Side-chain swaps in a minibinder against a TetR family domain

The binder covers a mostly helical surface of its target, a TetR family transcriptional regulator C-terminal domain-containing protein from Burkholderiales. That surface mixes nonpolar and charged residues and takes in nearby loops and the start of the chain. The 93-residue binder faces it with its second helix and three strands.

Target sequence: MKSYEDGSSRARLEALLRGLLPTGSRRPPGCLLARSCAELVDLPPEGRKAATSGMSQQRHLLEDLLREAIAGGELPRGADVAALAWYFLGVSQAVLDLPQAGATRSELDRMIAVAMRAWPAAGIAPTRT

Starting binder: MNEEAIREIREFVRSMGAELVERAKKTDDRREILAFELVHFEKLMKKVKELGLNLWFFGFDISYDPDGVEVQEMLILEDPERGFIFPDIDYRR

Computed backbone of the complex, before any changes:
Amino acid sequence: MKSYEDGSSRARLEALLRGLLPTGSRRPPGCLLARSCAELVDLPPEGRKAATSGMSQQRHLLEDLLREAIAGGELPRGADVAALAWYFLGVSQAVLDLPQAGATRSELDRMIAVAMRAWPAAGIAPTRT
Amino acid sequence: MNEEAIREIREFVRSMGAELVERAKKTDDRREILAFELVHFEKLMKKVKELGLNLWFFGFDISYDPDGVEVQEMLILEDPERGFIFPDIDYRR
Repeated sequence: MKSYEDGSSRARLEALLRGLLPTGSRRPPGCLLARSCAELVDLPPEGRKAATSGMSQQRHLLEDLLREAIAGGELPRGADVAALAWYFLGVSQAVLDLPQAGATRSELDRMIAVAMRAWPAAGIAPTRT
Repeated sequence: MNEEAIREIREFVRSMGAELVERAKKTDDRREILAFELVHFEKLMKKVKELGLNLWFFGFDISYDPDGVEVQEMLILEDPERGFIFPDIDYRR
């Protein structure tokens, strides 16, 4: 079990994304929800409903994290929470799926660093204590 | 302490993996398999929530070869009070 000491919302998001990186000799299984998007219209109704519910729940968790960042002063009050949630959900799916296309851990680590630069600079990062 | 909750989730995922392997032996319809995976993911989301945790991500990888079917799972859990939990669960036949 891994625990993170930094309580900032930005740090939590980065830890989440880095937690998806491939480890050891095993290739990660890929993102179930990303696969479902490509086939959504052809799925049986229960599968389509479950996929929609799953995507909504993941976006909700991301939106809650981003709203906490606004409340904590890490993001401006005008930050586009919905767009940022979609963006970081997309990044997470890419980290999970791109090893299938040959992306290495090091390449994905750099991609996460790039993605974290999209965190709006207008906010003031919380002071570490 | 969340050790029992994590153990229950691991057992649940292991049972789901076993069911998936058996279903994959009986059908070649990839849409049926994907729908089965998604329905079980929905059940997992409910189980995790009942245990007081958040489920962020879940994935399956199914490999077919002449000797059988292999399933590998990955999930990301969060204990709202303690932080992220990154257990790897790997099931083989």

Every structure here, and every verdict on whether binding rises, falls or holds, comes from computation rather than measurement. All swaps are made in the binder. Each variant is built on and compared with the template, meaning the best design so far.

1. Q: Binder Glu37, in the second helix, touches target Leu32 and forms a salt bridge with target Arg35. Gln72, in the second strand, rests on target Arg26. Does swapping Glu37 to Phe and Gln72 to Thr enhance binding? A: No, it reduces predicted binding. Phe37 keeps Leu32 but cannot pair with Arg35, and the shorter Thr72 meets target Pro29 instead of Arg26. Either loss could be responsible.

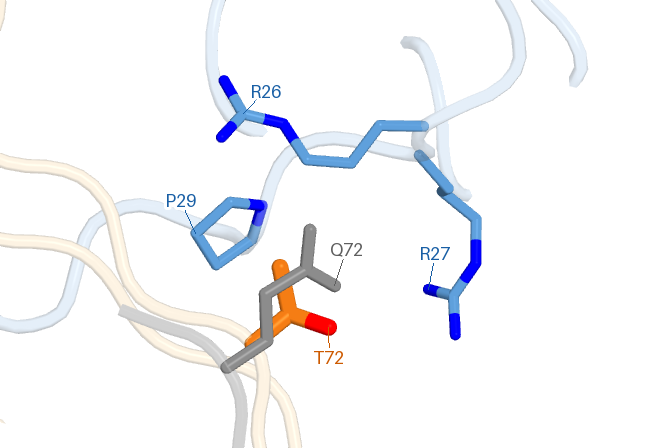
Gln72 to Thr near target Arg26, Arg27 and Pro29, with the old side chain gray, the new one orange and target residues blue. The close-ups each come from a single predicted structure, whose polar contacts are dashed; the text goes by what most predictions agree on, which may be fewer bonds.

2. Q: Binder Phe57, in the first strand, nestles among target Leu16, Leu20, Gln58, Ser92 and Leu96. For binding, is Phe57 to Leu an upgrade or a downgrade? A: Neither; a predicted sideways move, so Phe57 stays. Leu57 reaches only Leu20 and Leu96, while new hydrogen bonds appear elsewhere. A smaller nonpolar side chain apparently suffices in this leucine-rich spot.

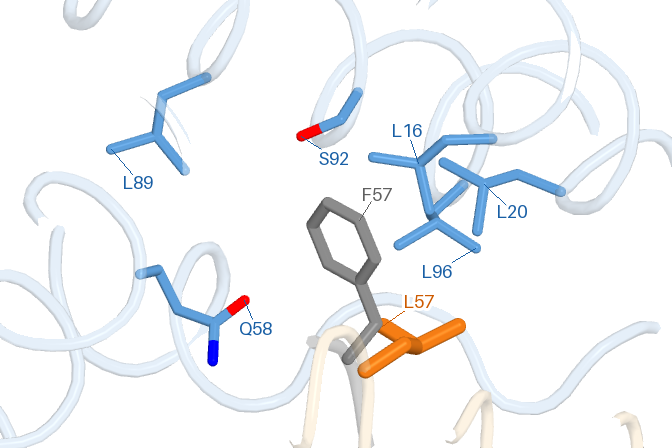
Phe57 to Leu among target Leu16, Leu20, Gln58 and Leu96.

3. Q: Next door, binder Trp56 lies against target Leu16, Leu61 and Leu62, and its backbone hydrogen-bonds to target Gln58. Does Trp56 to Val push affinity up or down? A: Down, by prediction. Val56 keeps the hydrogen bond, Leu16 and Leu61 but loses Leu62, and binder Phe57 lets go of target Leu96. Valine is probably too small to cover this hydrophobic patch.

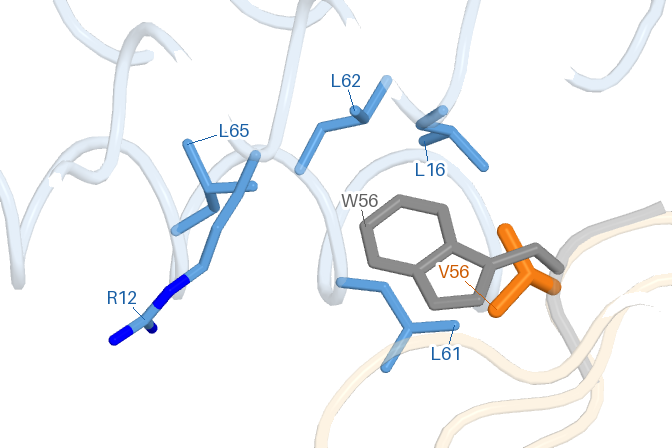
Trp56 to Val beside target Leu16, Leu61 and Leu62.

4. Q: Binder Ile6, in the first helix, has no lasting contact with the target, while Glu42, in the second, touches target Ala50. True or false: Ile6 to Arg with Glu42 to Arg changes binding very little. A: True, as modelled, and neither swap is kept. Arg6 stays off the interface and Arg42 still touches Ala50. Alanine offers no charge to pair with, which may be why the reversal is tolerated.

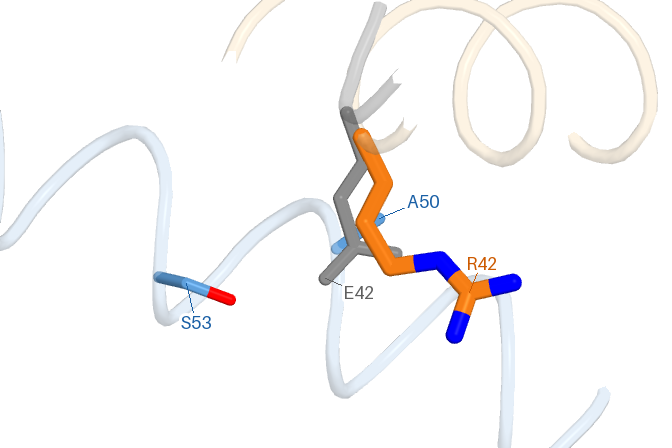
Glu42 to Arg near target Ala50 and Ser53.

5. Q: Binder Asp61, in the first strand, sits against Pro29 in a target loop. Would the Asp61 to Asn variant bind weaker than the template, or stronger? A: Probably neither; predicted binding is roughly equal, so Asp61 remains. Asn61 has nearly the same shape and touches the same proline, suggesting that the negative charge adds little.

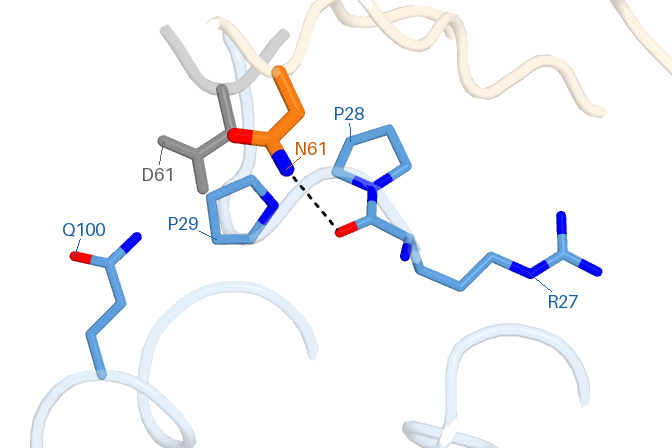
Asp61 to Asn beside target Arg27, Pro28 and Pro29.

6. Q: Binder Ala35, in the second helix, touches target Pro44, and Arg82, in a loop, only grazes target Met1 and Ser3. Does Ala35 to Arg with Arg82 to Leu make the binder stickier? A: No, it is predicted to be less sticky. The new arginine still meets Pro44 and Leu82 settles on Met1, but binder Val39 and Met45 lose target Glu46 and Gln57, respectively. The bulkier residue may nudge the helix, though the two swaps cannot be separated.

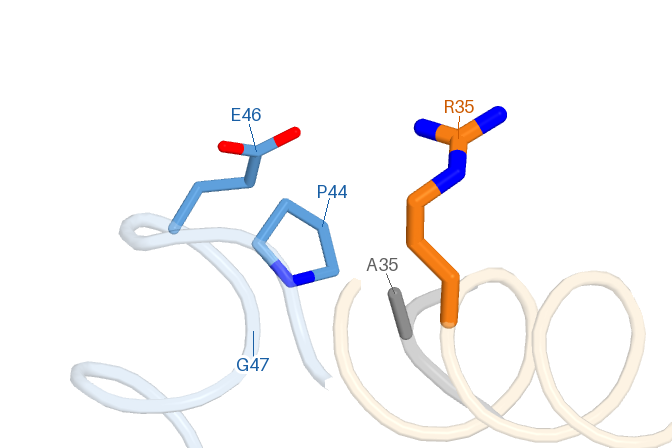
Ala35 to Arg near target Pro44, Glu46 and Gly47.

7. Q: Binder His40, in the second helix, makes no steady contact with the target, and Asp61 touches target Pro29. Does swapping His40 to Lys and Asp61 to Arg enhance binding? A: Yes, it enhances predicted binding, and both swaps enter the template. Lys40 makes no steady contact either. Arg61 keeps Pro29, lies along target Arg27 despite their like charges, and hydrogen-bonds to its backbone. Binder Phe58 and Phe60 gain backbone hydrogen bonds with target Leu32 and Gly30, respectively, while Glu37 loses its salt bridge. Since Asn61 made little difference, arginine's reach may matter more than removing the acid, but Lys40 could also contribute.

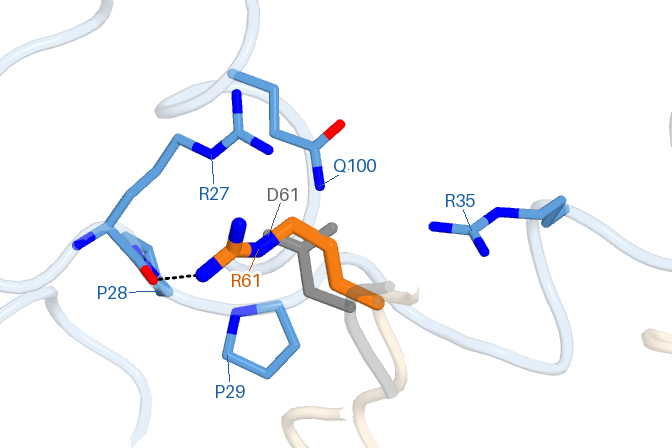
Asp61 to Arg beside target Arg27, Pro28 and Pro29.

8. Q: Binder Ala35 touches target Pro44, and Leu55, in the first strand, just brushes target Gln57 and Leu61. Is Ala35 to Arg with Leu55 to Gln an upgrade or a downgrade? A: A large predicted downgrade. The complex cannot be modelled reliably, so there are no contacts to interpret. Both variants with arginine at binder position 35 fare worse, which casts suspicion on it, but a polar residue at 55 might also unsettle the binder's fold.

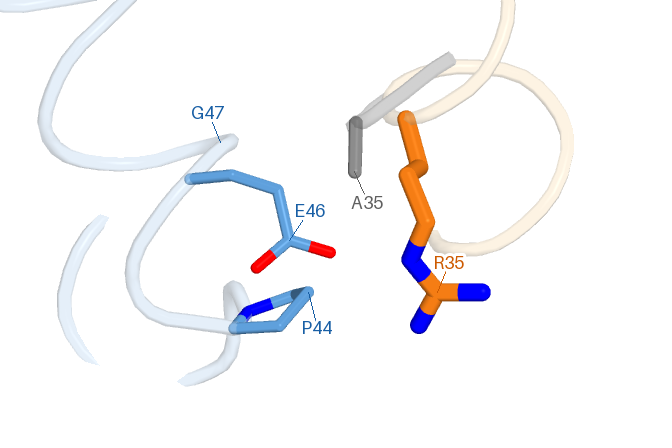
Ala35 to Arg, shown with target Pro44, Glu46 and Gly47.

9. Q: Binder Arg31, in the second helix, lies against target Asp42. Which way does Arg31 to Tyr push affinity, up or down? A: Down, according to the model. Tyr31 hydrogen-bonds to Asp42 and adds target Glu39, but binder Phe58 loses its backbone bond to target Leu32, and Phe60 loses contact with the same leucine. A positive charge may suit this acidic patch better, or the loosened strand may be the cost.

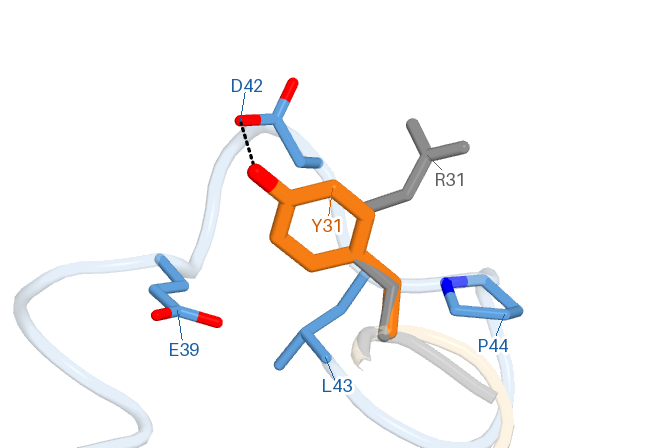
Arg31 to Tyr near target Glu39 and Asp42.

10. Q: Binder Leu38, in the second helix, fits among target Leu32, Ser36, Gly47 and Ala51. True or false: Leu38 to Tyr changes binding very little. A: False; predicted binding deteriorates. Tyr38 hydrogen-bonds to Ser36 and also reaches target Leu33, Leu43 and Ala50. However, binder Leu34, Val39 and Met45 each give up a contact, as though the larger ring props the helix away.

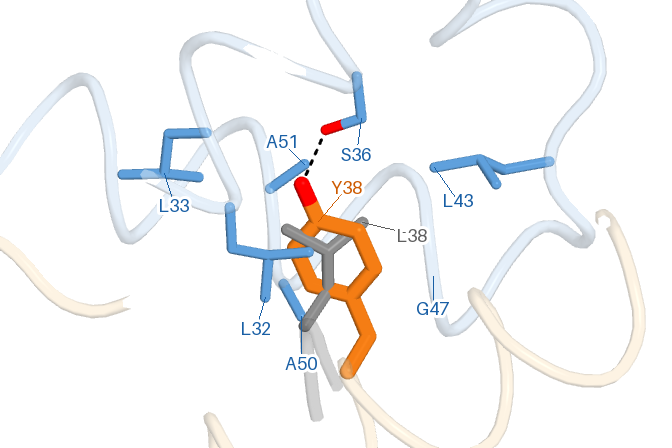
Leu38 to Tyr among target Leu32, Ser36, Gly47 and Ala51.

11. Q: With binder Leu38 in that same hollow, between target Leu32, Ser36, Gly47 and Ala51, would the Leu38 to Glu variant bind weaker or stronger? A: Much weaker, the prediction says. Glu38 only skims target Gly47 and Ala50, the binder shifts, and its Arg31, Leu34 and Ala35 lose contacts. Burying a charge in a mostly nonpolar hollow is costly, which likely explains the displacement.

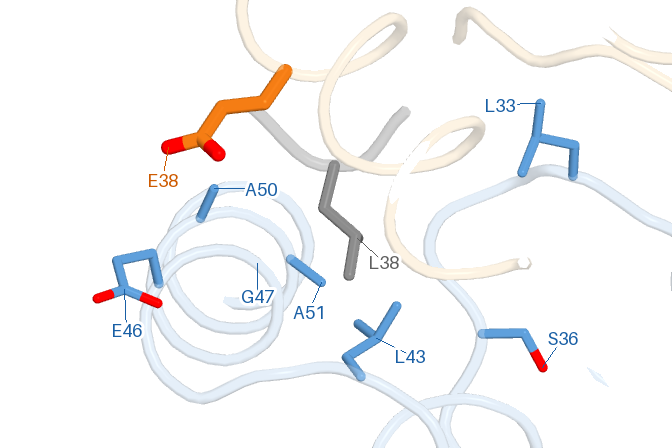
Leu38 to Glu near target Ser36, Gly47, Ala50 and Ala51.

12. Q: Binder Phe57 now touches target Leu16, Leu20, Gln58, Leu89, Ser92 and Leu96, while Ser63, on the same strand, grazes target Arg27. Does Phe57 to Tyr with Ser63 to Asp make the binder stickier? A: No, less sticky in the model. Tyr57 keeps Leu20 and Leu96 but leaves the rest, hydrogen-bonding to the backbone of target Gly30 and Cys31. Asp63 finds no steady partner. The hydroxyl may draw the ring from its nonpolar seat, although Asp63 could share the blame.

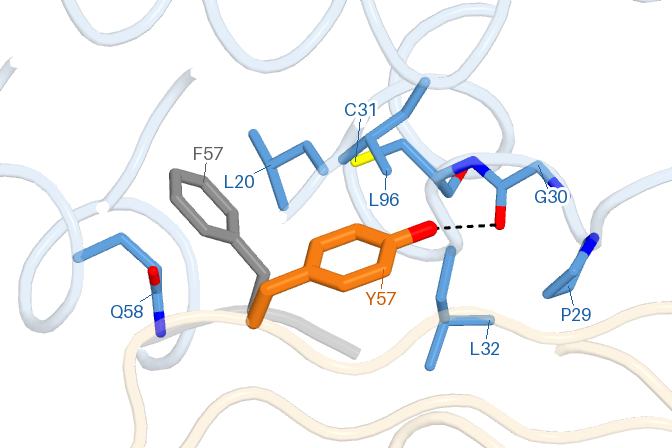
Phe57 to Tyr among target Leu20, Gly30, Cys31 and Leu96.

13. Q: Binder Leu34, in the second helix, rests on target Arg35, Glu39 and Leu43. Does Leu34 to Tyr enhance binding? A: No, computed binding is reduced. Tyr34 keeps those neighbors and adds hydrogen bonds to the backbone of target Leu32 and Ser36. The contacts do not explain the loss.

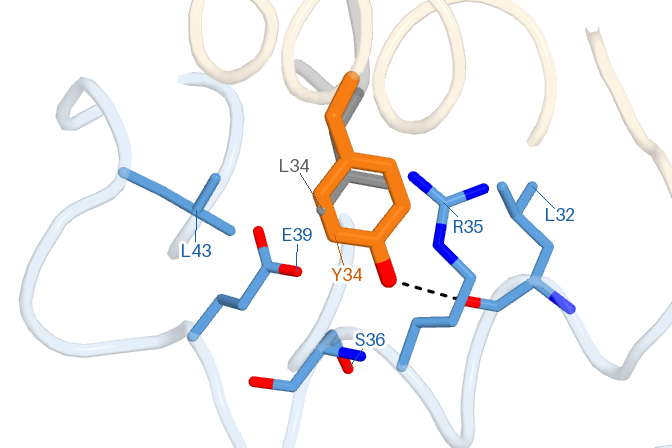
Leu34 to Tyr beside target Leu32, Ser36, Glu39 and Leu43.

14. Q: Binder Phe41, further along that helix, covers target Leu32, Leu33 and Gly54. Is Phe41 to Asn an upgrade or a downgrade? A: A predicted downgrade. Asn41 reaches only Leu32, and binder Phe58 loses both its packing and its backbone bond there. Salt bridges form elsewhere, but they apparently cannot replace a ring shielding the nonpolar surface.

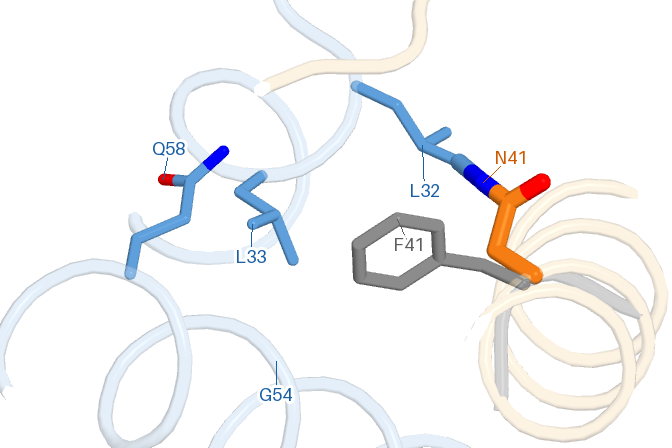
Phe41 to Asn near target Leu32, Leu33 and Gly54.

15. Q: Binder Phe84, in the third strand, leans on target Tyr4, Arg12 and Leu16. Does Phe84 to Thr push affinity up or down? A: Up, by prediction, and Thr84 joins the template. It touches only target Met1. In this variant, binder Ile85 lies against target Tyr4, Ala15 and Leu16, and the backbones of binder Gly83 and Ile85 hydrogen-bond with target Tyr4 and Lys2, respectively. Threonine favors strands, and losing the ring may let this strand pair better with the start of the target chain.

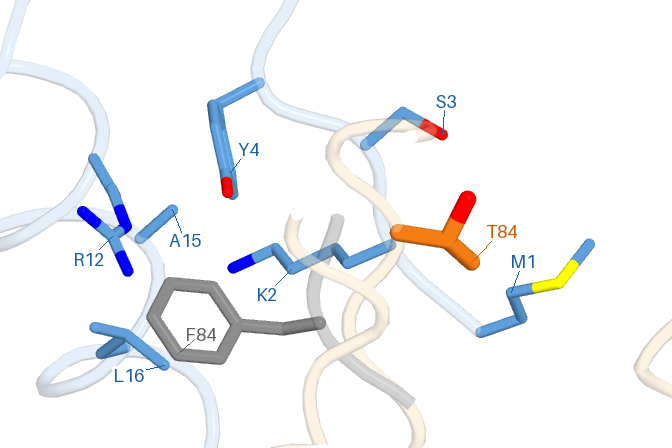
Phe84 to Thr near target Met1, Tyr4, Arg12 and Leu16.

16. Q: Binder Leu34 touches target Arg35, Glu39 and Leu43, and Thr84 touches target Met1. True or false: Leu34 to Gln with Thr84 to Phe changes binding very little. A: False; modelled binding deteriorates sharply. Gln34 keeps Leu43 and hydrogen-bonds to target Ser36. Phe84 returns to target Tyr4, Arg12, Ala15 and Leu16 and takes over the backbone bond to Lys2, while binder Ile85 loses that bond and Tyr4. This reverses a favorable swap, so the ring probably accounts for part of the drop.

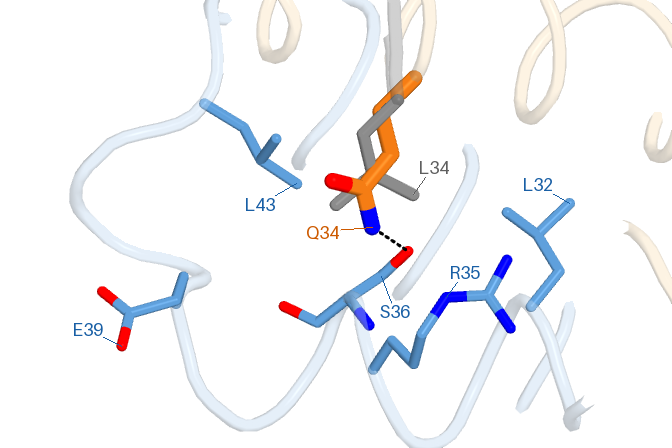
Leu34 to Gln beside target Arg35, Ser36, Glu39 and Leu43.

17. Q: Binder Leu34 again starts against target Arg35, Glu39 and Leu43. Phe60, in the first strand, touches target Leu32 and makes a backbone bond with target Gly30. Would Leu34 to Gln with Phe60 to Ser bind weaker or stronger? A: Probably neither; predicted binding is about level, and the template stands. Gln34 again touches Leu43 and bonds to Ser36. Ser60 loses Leu32 but keeps the Gly30 bond, and its backbone adds one to target Arg35. Glutamine thus looks tolerable, pointing further toward Phe84 in the previous variant, unless Ser60 compensates here.

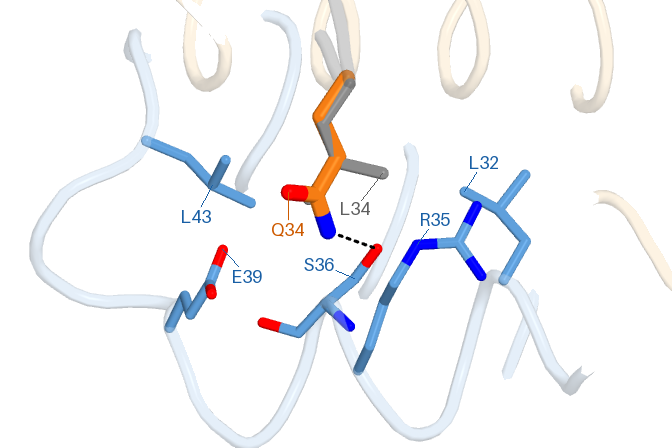
Leu34 to Gln, shown with target Leu32, Arg35, Ser36 and Leu43.

The best design overall is variant 15, carrying His40 to Lys, Asp61 to Arg and Phe84 to Thr. It is predicted to bind far better than the starting design, with a confidently modelled interface.

Final binder: MNEEAIREIREFVRSMGAELVERAKKTDDRREILAFELVKFEKLMKKVKELGLNLWFFGFRISYDPDGVEVQEMLILEDPERGTIFPDIDYRR

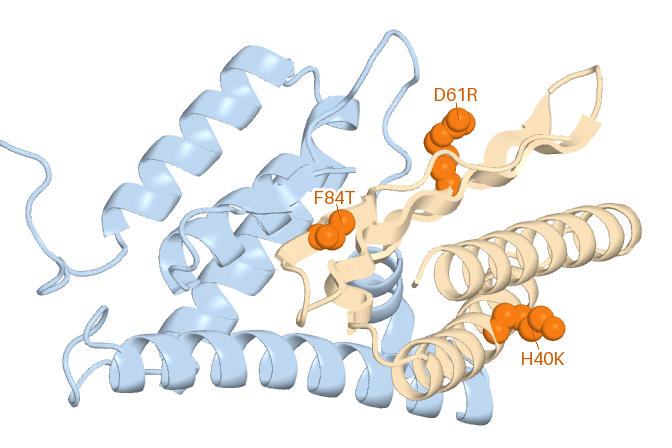
The final complex, with the target pale blue, the binder pale orange and side chains that differ from the start as orange spheres.

For this target, the predictions favor well-fitted nonpolar side chains at the center of the interface. On the binder's helix, that means leucine at 38, in the hollow by target Gly47 and Ala51, and phenylalanine at 41, over target Leu32 and Leu33. On the first strand, it means a large ring at 56 against target Leu16, Leu61 and Leu62, and phenylalanine or leucine at 57 against target Leu20.

Around that center, they favor backbone pairing, both with target Gly30 and Leu32 and with target Lys2 and Tyr4. Threonine suits binder position 84 better than phenylalanine does. Arginine suits 31, facing target Asp42, and also 61, beside target Pro29, though it is tested there only with Lys40 and its bond to target Arg27 is absent from the final model. Binder positions 42 and 60 appear more forgiving.

The predictions argue against an acid at binder position 38, smaller residues like valine at 56 or asparagine at 41, and tyrosine at 31, 34 or 38. Arginine at 35 and tyrosine at 57 are suspect, though never tried alone. Extra contacts do not by themselves improve predicted binding here, so judge each swap by what happens to the whole interface.